# Fitting a two-helix minibinder to a LAGLIDADG homing endonuclease

The target is a LAGLIDADG homing endonuclease from Niallia; the sequence may be one domain of it.

Target sequence: MVNKRKLFVKNLVIASLMSEGYLDPFSSKVELRVPYDIRKTQYLLSLIKDYNLEDGITVLANKSVFIIHHCDELVSLTKQWYKDGQKIFSMVLDYNLINMESIILSNILFGRREEFYITIPTTIHKDFLKAISICISKHIDVPVNYKPNQINILNVQDYFKKVAGTLPTYHIAELITFLTEKEKKRIREEISI

Starting binder, 63 residues: MAFSEEKLEDIFDLYLEYLVYLHRKGKLSADEVYNKMLEFARFLFKDSEEYEKYLRKVKRRMQ

The two are predicted to dock like this:
Amino acid sequence: MVNKRKLFVKNLVIASLMSEGYLDPFSSKVELRVPYDIRKTQYLLSLIKDYNLEDGITVLANKSVFIIHHCDELVSLTKQWYKDGQKIFSMVLDYNLINMESIILSNILFGRREEFYITIPTTIHKDFLKAISICISKHIDVPVNYKPNQINILNVQDYFKKVAGTLPTYHIAELITFLTEKEKKRIREEISI
Amino acid sequence: MAFSEEKLEDIFDLYLEYLVYLHRKGKLSADEVYNKMLEFARFLFKDSEEYEKYLRKVKRRMQ
């Protein structure tokens, strides 16, 4: 449990930094404040309970924010991903920090389904959006593009197929909610034979 | 869990069908499909009566 707990916190910190998570300027300790989709509050609370993280993560559902409190994983990652008050990304240093779990957490907690893609809001500095988008695309094997303050996963059906056989079961229920009815129908047709 | 019962059934059926497909393609063993669906049903359905209904559906599909 402890090794799994630490790995989950690491993945959650990475997922939050990919999106809109930011260092709390008013805390005397290193703490991350993370805007998230309020509709995912029960999913988040379930994960916190499953990993015994009630003391390490505070959910403020009325503000649609959660707080990752001070821990070694947070200090290490914020040191690496911040420069001069801005979130950055280096393909050479950071590629292996990102993994499938961190990408899926970022999608579920922060993503919105648009007509043709999933968009993840981000505060990563604009000069690094291309690099992180390429990194995500390599991990999930589908096209990923970007605009100011957003990262877009383009081929949602193929993304689902890439990850569905490998995910922890609880994540799958939330991931399926990002499929359109047309995509679900198309998947059912493809797999019927 | 903030899903309606109809939504949960739709999610369960899609996931089961996809895992059976992966099994046919040799990417998952039958035991892996059963174990994944067992864990999934436990998270979705706390009522043992509903759990048994969906477990029977898994067994029929893996026949």
């Amino acid at each position: 449990m402890v090794n799994k707990r630490k790995l989950f916190v690491k993945n959650l910190v990475i997922a939050s930094l990919m999106s809109e998570g930011y260092l709390d300027p008013f805390s005397s300790k290193v703490e991350l404040r993370v805007p998230y989709d309020i509709r995912k509050t029960q999913y988040l609370l379930s994960l916190i309970k499953d990993y015994n993280l009630e003391d390490g993560i505070t959910v403020l559902a009325n503000k649609s924010v959660f707080i990752i409190h001070h821990c070694d994983e947070l200090v290490s990652l914020t040191k690496q991903w911040y420069k001069d008050g801005q979130k950055i990304f280096s393909m050479v240093l950071d590629y292996n920090l990102i993994n499938m779990e961190s990408i899926i957490l970022s999608n579920i907690l922060f993503g919105r389904r648009e007509e043709f893609y999933i968009t993840i809001p981000t505060t990563i500095h604009k000069d690094f959006l291309k690099a992180i988008s390429i990194c995500i695309s390599k991990h999930i094997d589908v096209p990923v593009n970007y605009k100011p303050n957003q990262i877009n996963i383009l081929n949602v059906q193929d993304y689902f197929k890439k990850v569905a056989g490998t995910l922890p079961t609880y994540h799958i229920a939330e991931l399926i909610t990002f499929l359109t009815e047309k995509e679900k129908k198309r998947i059912r047709e493809e797999i019927s034979i | 869990m903030a899903f309606s019962e109809e939504k949960l059934e739709d999610i369960f059926d899609l996931y089961l069908e996809y895992l059976v497909y992966l099994h046919r393609k040799g990417k998952l063993s039958a035991d892996e499909v059963y174990n994944k669906m067992l864990e999934f049903a436990r998270f979705l359905f706390k009522d043992s009566e509903e759990y048994e209904k969906y477990l029977r559906k898994v067994k029929r599909r893996m026949q």

Every structure and outcome below is a model's computed view of the interface, not a laboratory measurement.

## 1. M1→L and F3→N

This round changed two binder residues in the loop before helix 1. The M1→L, F3→N variant is thought to leave this binder less able to bind the target. In the starting design, M1 only grazed the target's Q42 and E174, while F3 lay against A173, E174 and T177. The model could not place the variant with confidence, so there are no new contacts to compare, and the two mutations cannot be separated. The starting design remained the best design so far.

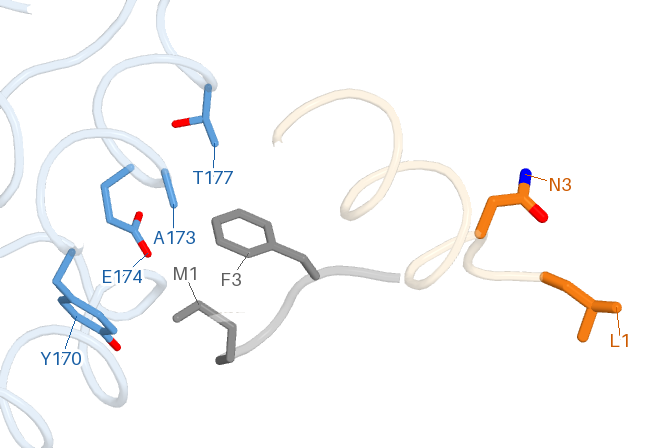
M1→L and F3→N in orange over the old side chains in gray, laid onto the earlier pose, with target residues Y170, A173, E174 and T177 in blue. In every panel, a dashed line is a polar contact in that particular model; a bond that most other predictions lack is treated as absent in the text.

## 2. L14→F

Position 14 is on helix 1 of the binder. L14→F is likely an improvement, by a plain margin. The leucine touched the target's I176, K184 and R188. The phenylalanine kept all three and added F160, L179 and I187, while the neighboring Y18 also reached I187. Y18 did lose a hydrogen bond to the backbone of K161. The larger hydrophobic ring probably helped by covering more of this largely greasy patch. L14→F was carried forward.

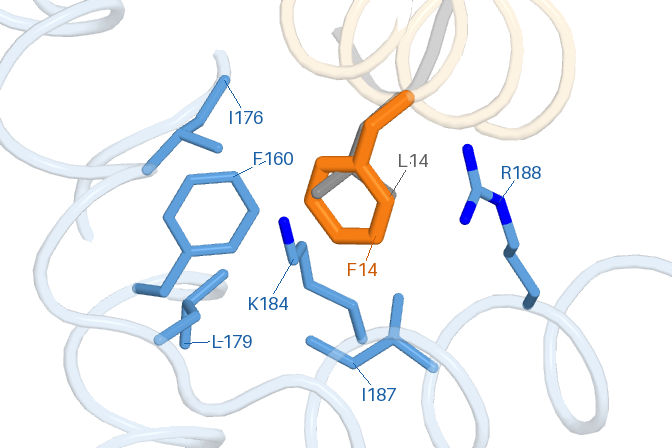
L14→F beside target residues F160, I176, L179, K184, I187 and R188.

## 3. D10→A and L22→F

Both of these residues are on helix 1. Binding after D10→A and L22→F is predicted to be weaker. D10 had formed salt bridges with the target's K184 and R188, though it also sat near E181, which carries the same charge. L22 barely met G165. Alanine has no charge to offer the two basic residues, which may have contributed, but L22→F changed at the same time and the variant's pose was uncertain. The best design so far stayed as it was, with F14 in place.

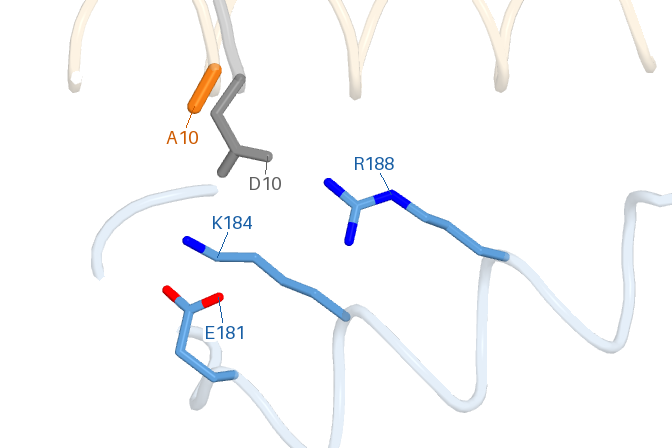
D10→A beside target residues E181, K184 and R188.

## 4. F14→D and Y18→E

This round put acidic residues at two neighboring contact positions on helix 1. The F14→D, Y18→E variant is thought to leave this binder far less able to bind the target. F14 had been packed among F160, I176, L179, K184, I187 and R188, and Y18 against F160, K161, A164, I187 and I191. No reliable pose emerged for the variant. Replacing two aromatic rings with charged side chains probably cost a good deal of hydrophobic contact, though the pair does not show how the loss was shared. Neither mutation was kept.

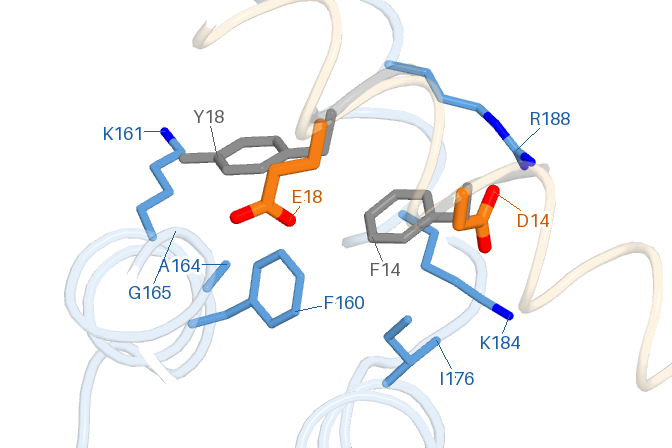
F14→D and Y18→E laid onto the earlier pose, with target residues F160, K161, A164, G165, I176, K184 and R188.

## 5. F14→Q

Here position 14 changed alone, to a polar but uncharged residue. F14→Q is likely a setback, and a large one. The phenylalanine's contacts ran from F160 and I176 through L179 and I187 to K184 and R188; the glutamine variant could not be positioned with confidence. Because this was a single mutation, the predicted loss belongs to position 14. Glutamine's polarity is probably a poor match for the hydrophobic part of that patch. F14 stayed in the best design so far.

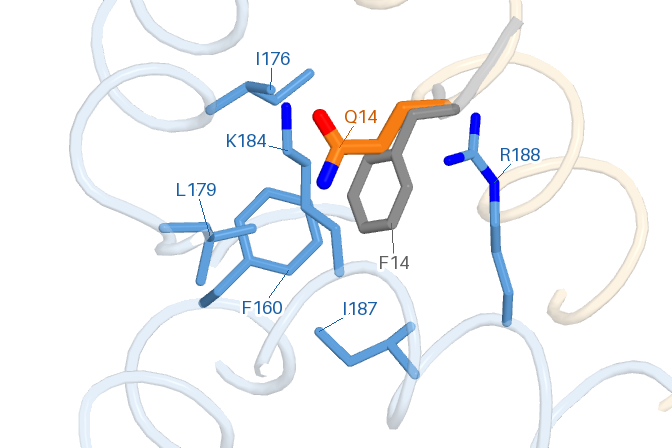
F14→Q laid onto the earlier pose, with target residues F160, I176, L179, K184, I187 and R188.

## 6. Y15→R and L44→M

Y15 is on helix 1 and L44 on helix 2. Binding after Y15→R and L44→M is predicted to be much weaker. Y15 had rested on the target's T169 and I172, while L44 only brushed A173. The model gave no dependable placement for either new side chain. Trading an aromatic ring for a charged arginine next to I172 may have hurt, but L44→M was not tested separately. The best design so far was unchanged.

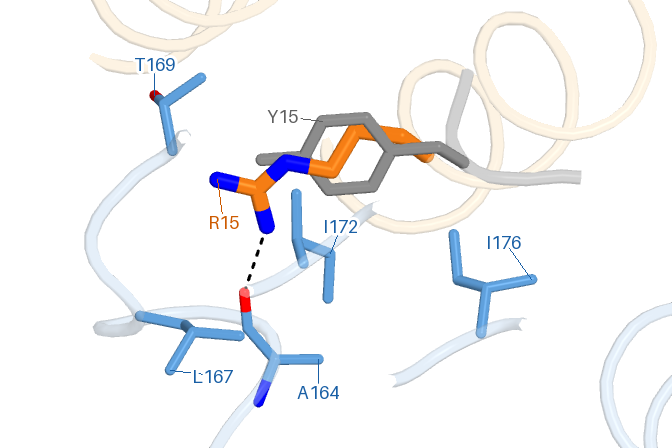
Y15→R beside target residues A164, L167, T169, I172 and I176.

## 7. M1→W and K7→E

This round paired a large aromatic residue in the leading loop with a charge reversal near the start of helix 1. The M1→W, K7→E variant is thought to leave this binder just as able to bind the target. M1 had lightly touched R39, K40, Q42 and E174; W1 met only Q42, and just faintly. K7 had skimmed T177, and E7 held no lasting contact. F3 gained packing on A173. With such slight contacts at both positions, there was probably little to lose. The pair was not carried forward.

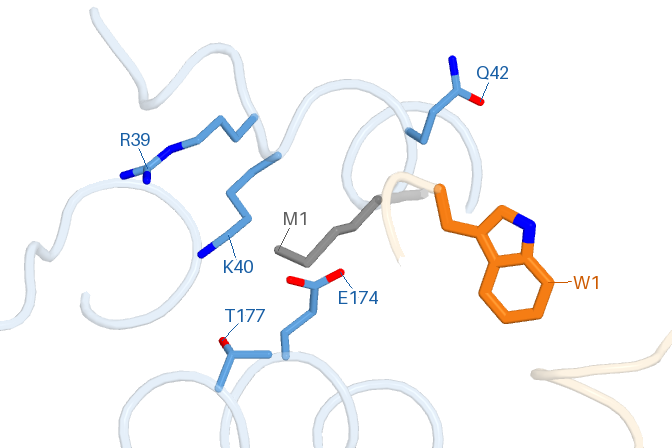
M1→W beside target residues R39, K40, Q42, E174 and T177.

## 8. M1→E

Now position 1 changed by itself, to an acidic residue. M1→E is likely a wash. The methionine's faint touches on R39, K40, Q42 and E174 gave way to firmer packing on the target's R39. Glutamate and arginine carry opposite charges, yet this contact brought no predicted gain, and the contacts do not explain why. The best design so far kept M1.

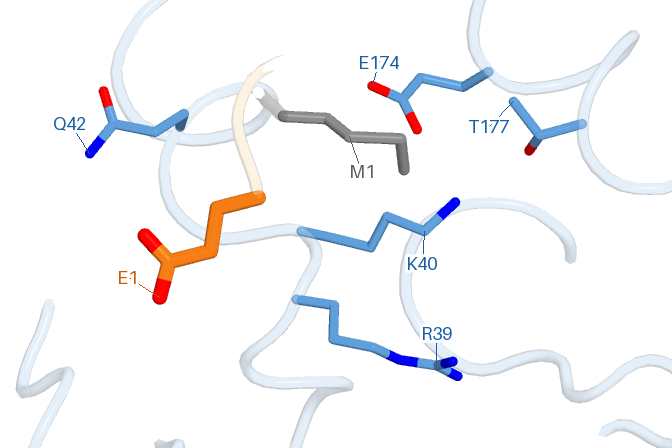
M1→E beside target residues R39, K40, Q42, E174 and T177.

## 9. I11→N and Y18→H

Both residues are on the target-facing side of helix 1. Binding after I11→N and Y18→H is predicted to be weaker. I11 had packed on A173 and I176; N11 kept I176 and made a hydrogen bond to K184. Y18 had touched F160, K161, A164, I187 and I191, but H18 kept only A164. Elsewhere, K7 formed a salt bridge with E181, the backbone of D10 bonded to R188, and F40 reached I176. These gains apparently did not make up for the lost hydrophobic contact, although the two mutations cannot be judged apart. Neither was adopted.

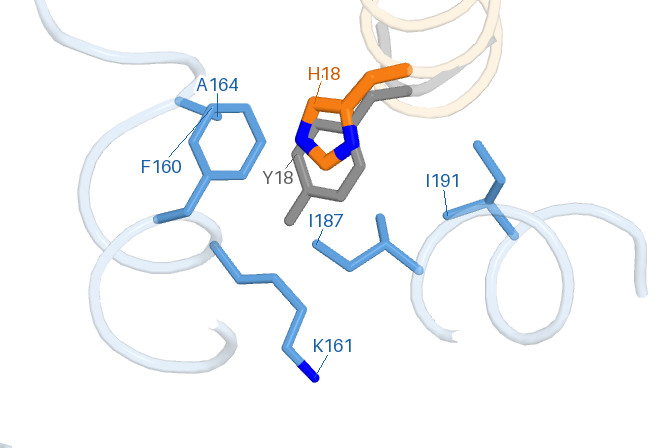
Y18→H beside target residues F160, K161, A164, I187 and I191.

## 10. F14→D

Position 14 was tested once more, with aspartate as the only change. The F14→D variant is thought to leave this binder far less able to bind the target. The phenylalanine's broad contact with F160, I176, L179, K184, I187 and R188 was replaced by a side chain the model could not settle. Aspartate might have suited K184 and R188 by charge, but it is small and charged, and probably could not replace the ring's hydrophobic contact. The best design so far held on to F14.

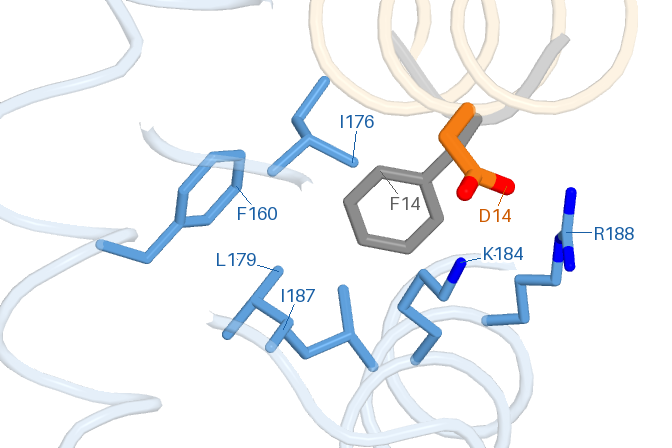
F14→D laid onto the earlier pose, with target residues F160, I176, L179, K184, I187 and R188.

## 11. K36→R and F43→I

Attention moved to helix 2 of the binder. K36→R and F43→I together are likely an improvement, again by a plain margin. K36 had only grazed G165, L167 and T169; R36 made a hydrogen bond to the backbone of L167 and packed on T169. F43 had lain against the target's Y170, and I43 touched both T169 and Y170. Y15 gained a hydrogen bond to the backbone of A164, while F40 lost its contact with T169. The firmer contacts from R36 may have helped, but the pair does not reveal which mutation mattered more. Both were carried forward.

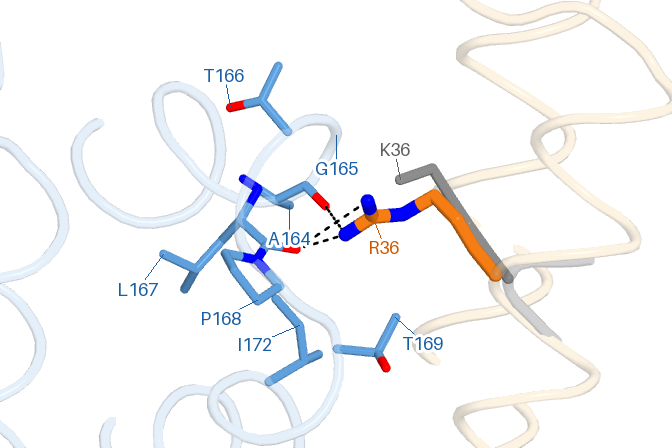
K36→R beside target residues A164, G165, T166, L167, P168, T169 and I172.

## 12. E39→G

This helix 2 mutation removed a side chain altogether. Binding after E39→G is predicted to be the same. E39 had packed on the target's T169 and formed a hydrogen bond to it, whereas G39 barely reached it. F40 regained packing on T169, which may have offset the loss. The best design so far kept E39.

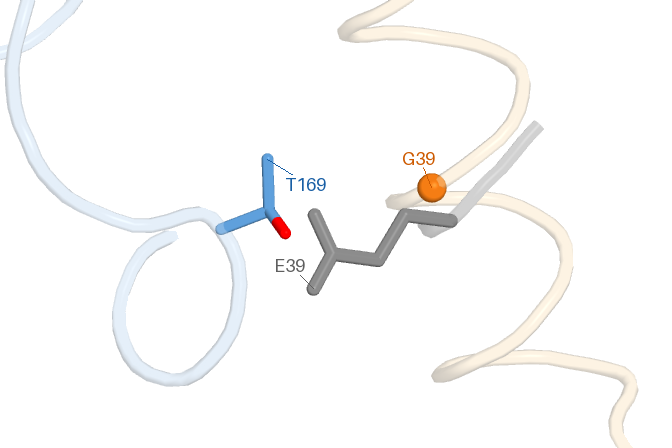
E39→G beside target residue T169.

## 13. F40→M and I43→Y

Two more contact residues on helix 2 changed together. The F40→M, I43→Y variant is thought to leave this binder far better able to bind the target. F40 had packed on I172 and A173; M40 packed on T169 and A173. I43 had touched T169 and Y170, while Y43 packed on Y170 and A173 and added a hydrogen bond to the target's E174. Tyrosine offers both an aromatic ring and a polar group, which probably suits this mixed spot, but F40→M may have contributed too. Both mutations joined the best design so far.

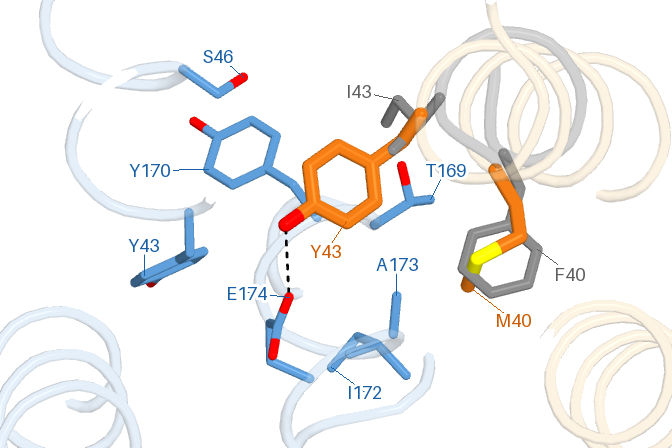
F40→M and I43→Y beside target residues Y43, S46, T169, Y170, I172, A173 and E174.

## 14. F3→M and L22→Y

This round combined a loop position with one on helix 1. F3→M and L22→Y together are likely a setback. M3 kept F3's packing on T177, while Y22 lost L22's faint touch on G165. Y15 lost both its packing on A164 and its hydrogen bond to that residue's backbone. K7 also moved away from the like-charged K184. The lost Y15 contacts may be part of the cause, but the pair does not show which mutation was responsible. The best design so far was retained.

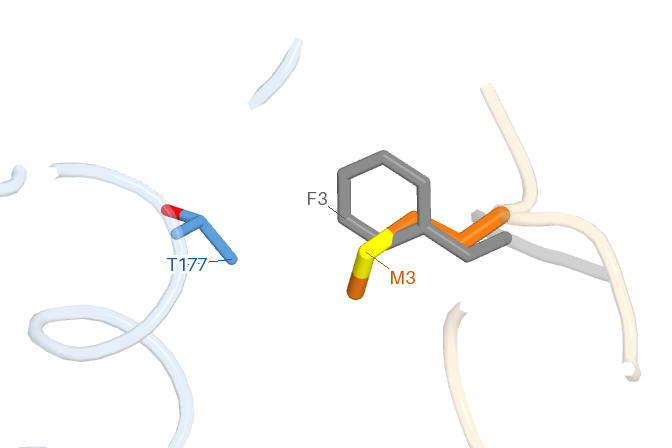
F3→M beside target residue T177.

## 15. L28→K

L28 lies in the loop between the binder's helices. Binding after L28→K is predicted to be the same. The leucine had only brushed the target's G165; the lysine packed on it and made a hydrogen bond to its backbone. M40 also gained contact with I172. The contacts look richer, yet they do not explain why no benefit was predicted. L28 stayed.

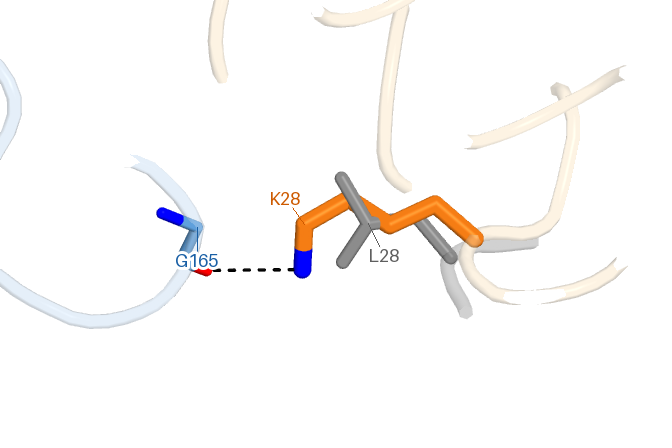
L28→K beside target residue G165.

## 16. F3→S and L28→T

Two loop residues were replaced with small polar ones. The F3→S, L28→T variant is thought to leave this binder just as able to bind the target. F3's packing on T177 and L28's light touch on G165 both disappeared, and K7 was no longer close to K184. Since the predicted outcome held steady, those two loop contacts probably contributed little in this design. The best design so far was not changed.

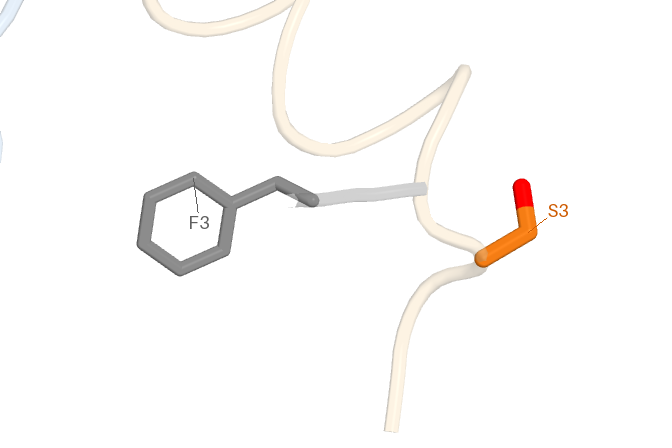
F3→S with the old binder laid onto the new pose, where no target residue is close enough to be drawn.

## 17. D10→E

This helix 1 mutation kept the negative charge but lengthened the side chain. D10→E is likely a wash. D10 had formed salt bridges with K184 and R188 while sitting near the like-charged E181; E10 held no steady contact with any of them. The preserved charge may still have suited the basic surroundings, but the lost contacts alone would not have suggested an even result. D10 remained in the best design so far.

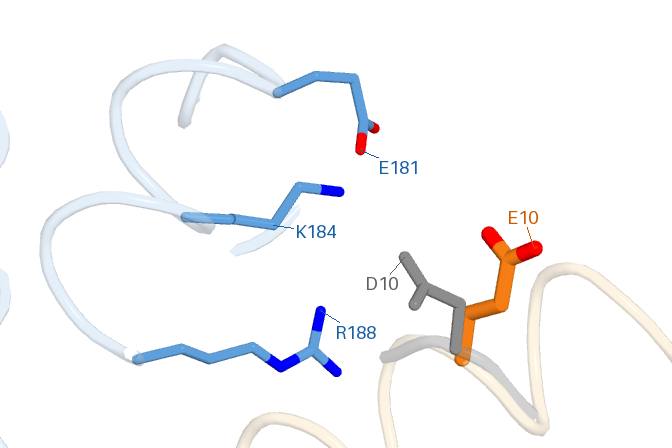
D10→E beside target residues E181, K184 and R188.

## 18. Y18→I and Y21→V

Two helix 1 tyrosines became smaller, purely hydrophobic residues. Binding after Y18→I and Y21→V is predicted to be weaker. Y18 had covered F160, K161, A164, I187 and I191, but I18 touched only I191. V21 kept Y21's contact with I191. D10 lost its salt bridge with R188, and Y15 lost its packing on A164 and its hydrogen bond to that backbone. The smaller side chain at position 18 probably left more of the target uncovered, though Y21→V cannot be ruled out as a contributor. Neither mutation was adopted.

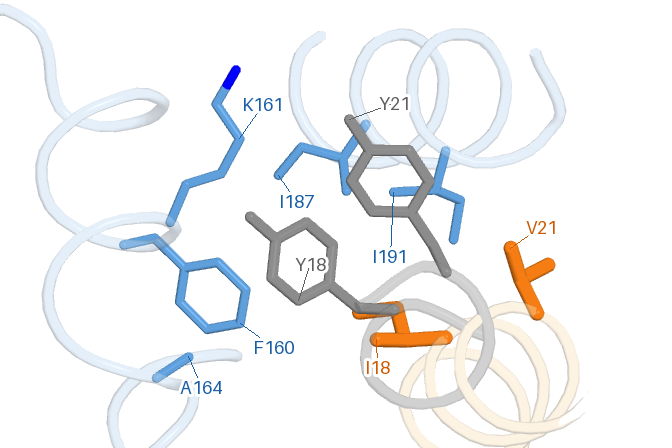
Y18→I and Y21→V beside target residues F160, K161, A164, I187 and I191.

## The final design

The overall best was the design from round 13. It differs from the start by L14→F, K36→R, F40→M and F43→Y, the last reached by way of isoleucine. It is predicted to bind far better than the starting design.

Final binder sequence: MAFSEEKLEDIFDFYLEYLVYLHRKGKLSADEVYNRMLEMARYLFKDSEEYEKYLRKVKRRMQ

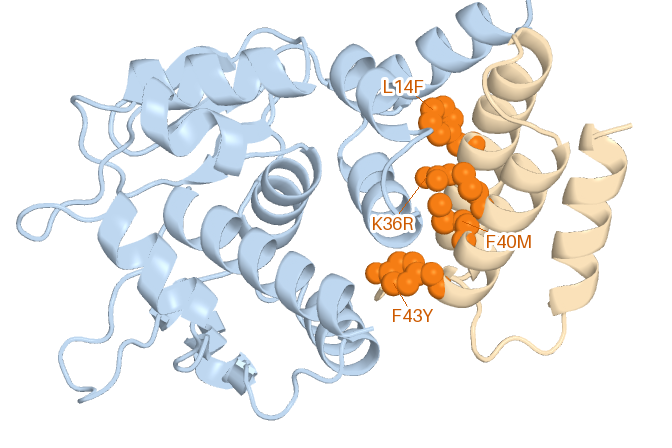
The whole final complex, with the target in pale blue, the binder in pale orange and the side chains that differ from the start as orange spheres.

## What this target wants from a binder

The predictions favor a broad hydrophobic face on helix 1, centered on position 14. Phenylalanine there spans the target's F160, I176, L179 and I187 while also touching K184 and R188. Leucine was predicted to do less well, and glutamine and aspartate, each tested alone, far worse. Polar or acidic replacements are best avoided here.

Tyrosine is the favored choice at position 18, where it covers F160, K161, A164, I187 and I191. Glutamate, histidine and isoleucine all appeared in weaker variants, though always beside another mutation. Y15 also looks worth keeping for its contacts around A164, T169 and I172, but its only test, Y15→R, was likewise paired. I11 offers hydrophobic contact with A173 and I176, and its replacement by asparagine came in a weaker pair.

On helix 2, the predictions favor arginine at 36, methionine at 40 and tyrosine at 43. Together they engage the stretch from A164 to E174, with Y43 pairing an aromatic surface with a hydrogen bond to E174. Because these mutations arrived in pairs, their separate contributions remain open.

Other positions look more forgiving. M1→E, L28→K and E39→G each left predicted binding level, so added or lost contacts there are weak guides. F3 is less clear: asparagine and methionine appeared in weaker pairs, serine in a neutral one. At position 10, glutamate matched aspartate, while alanine came in a weaker pair, so keeping a negative charge near K184 and R188 is the cautious choice. Aromatic residues at 22 also deserve caution, since both pairs containing one were predicted to be weaker.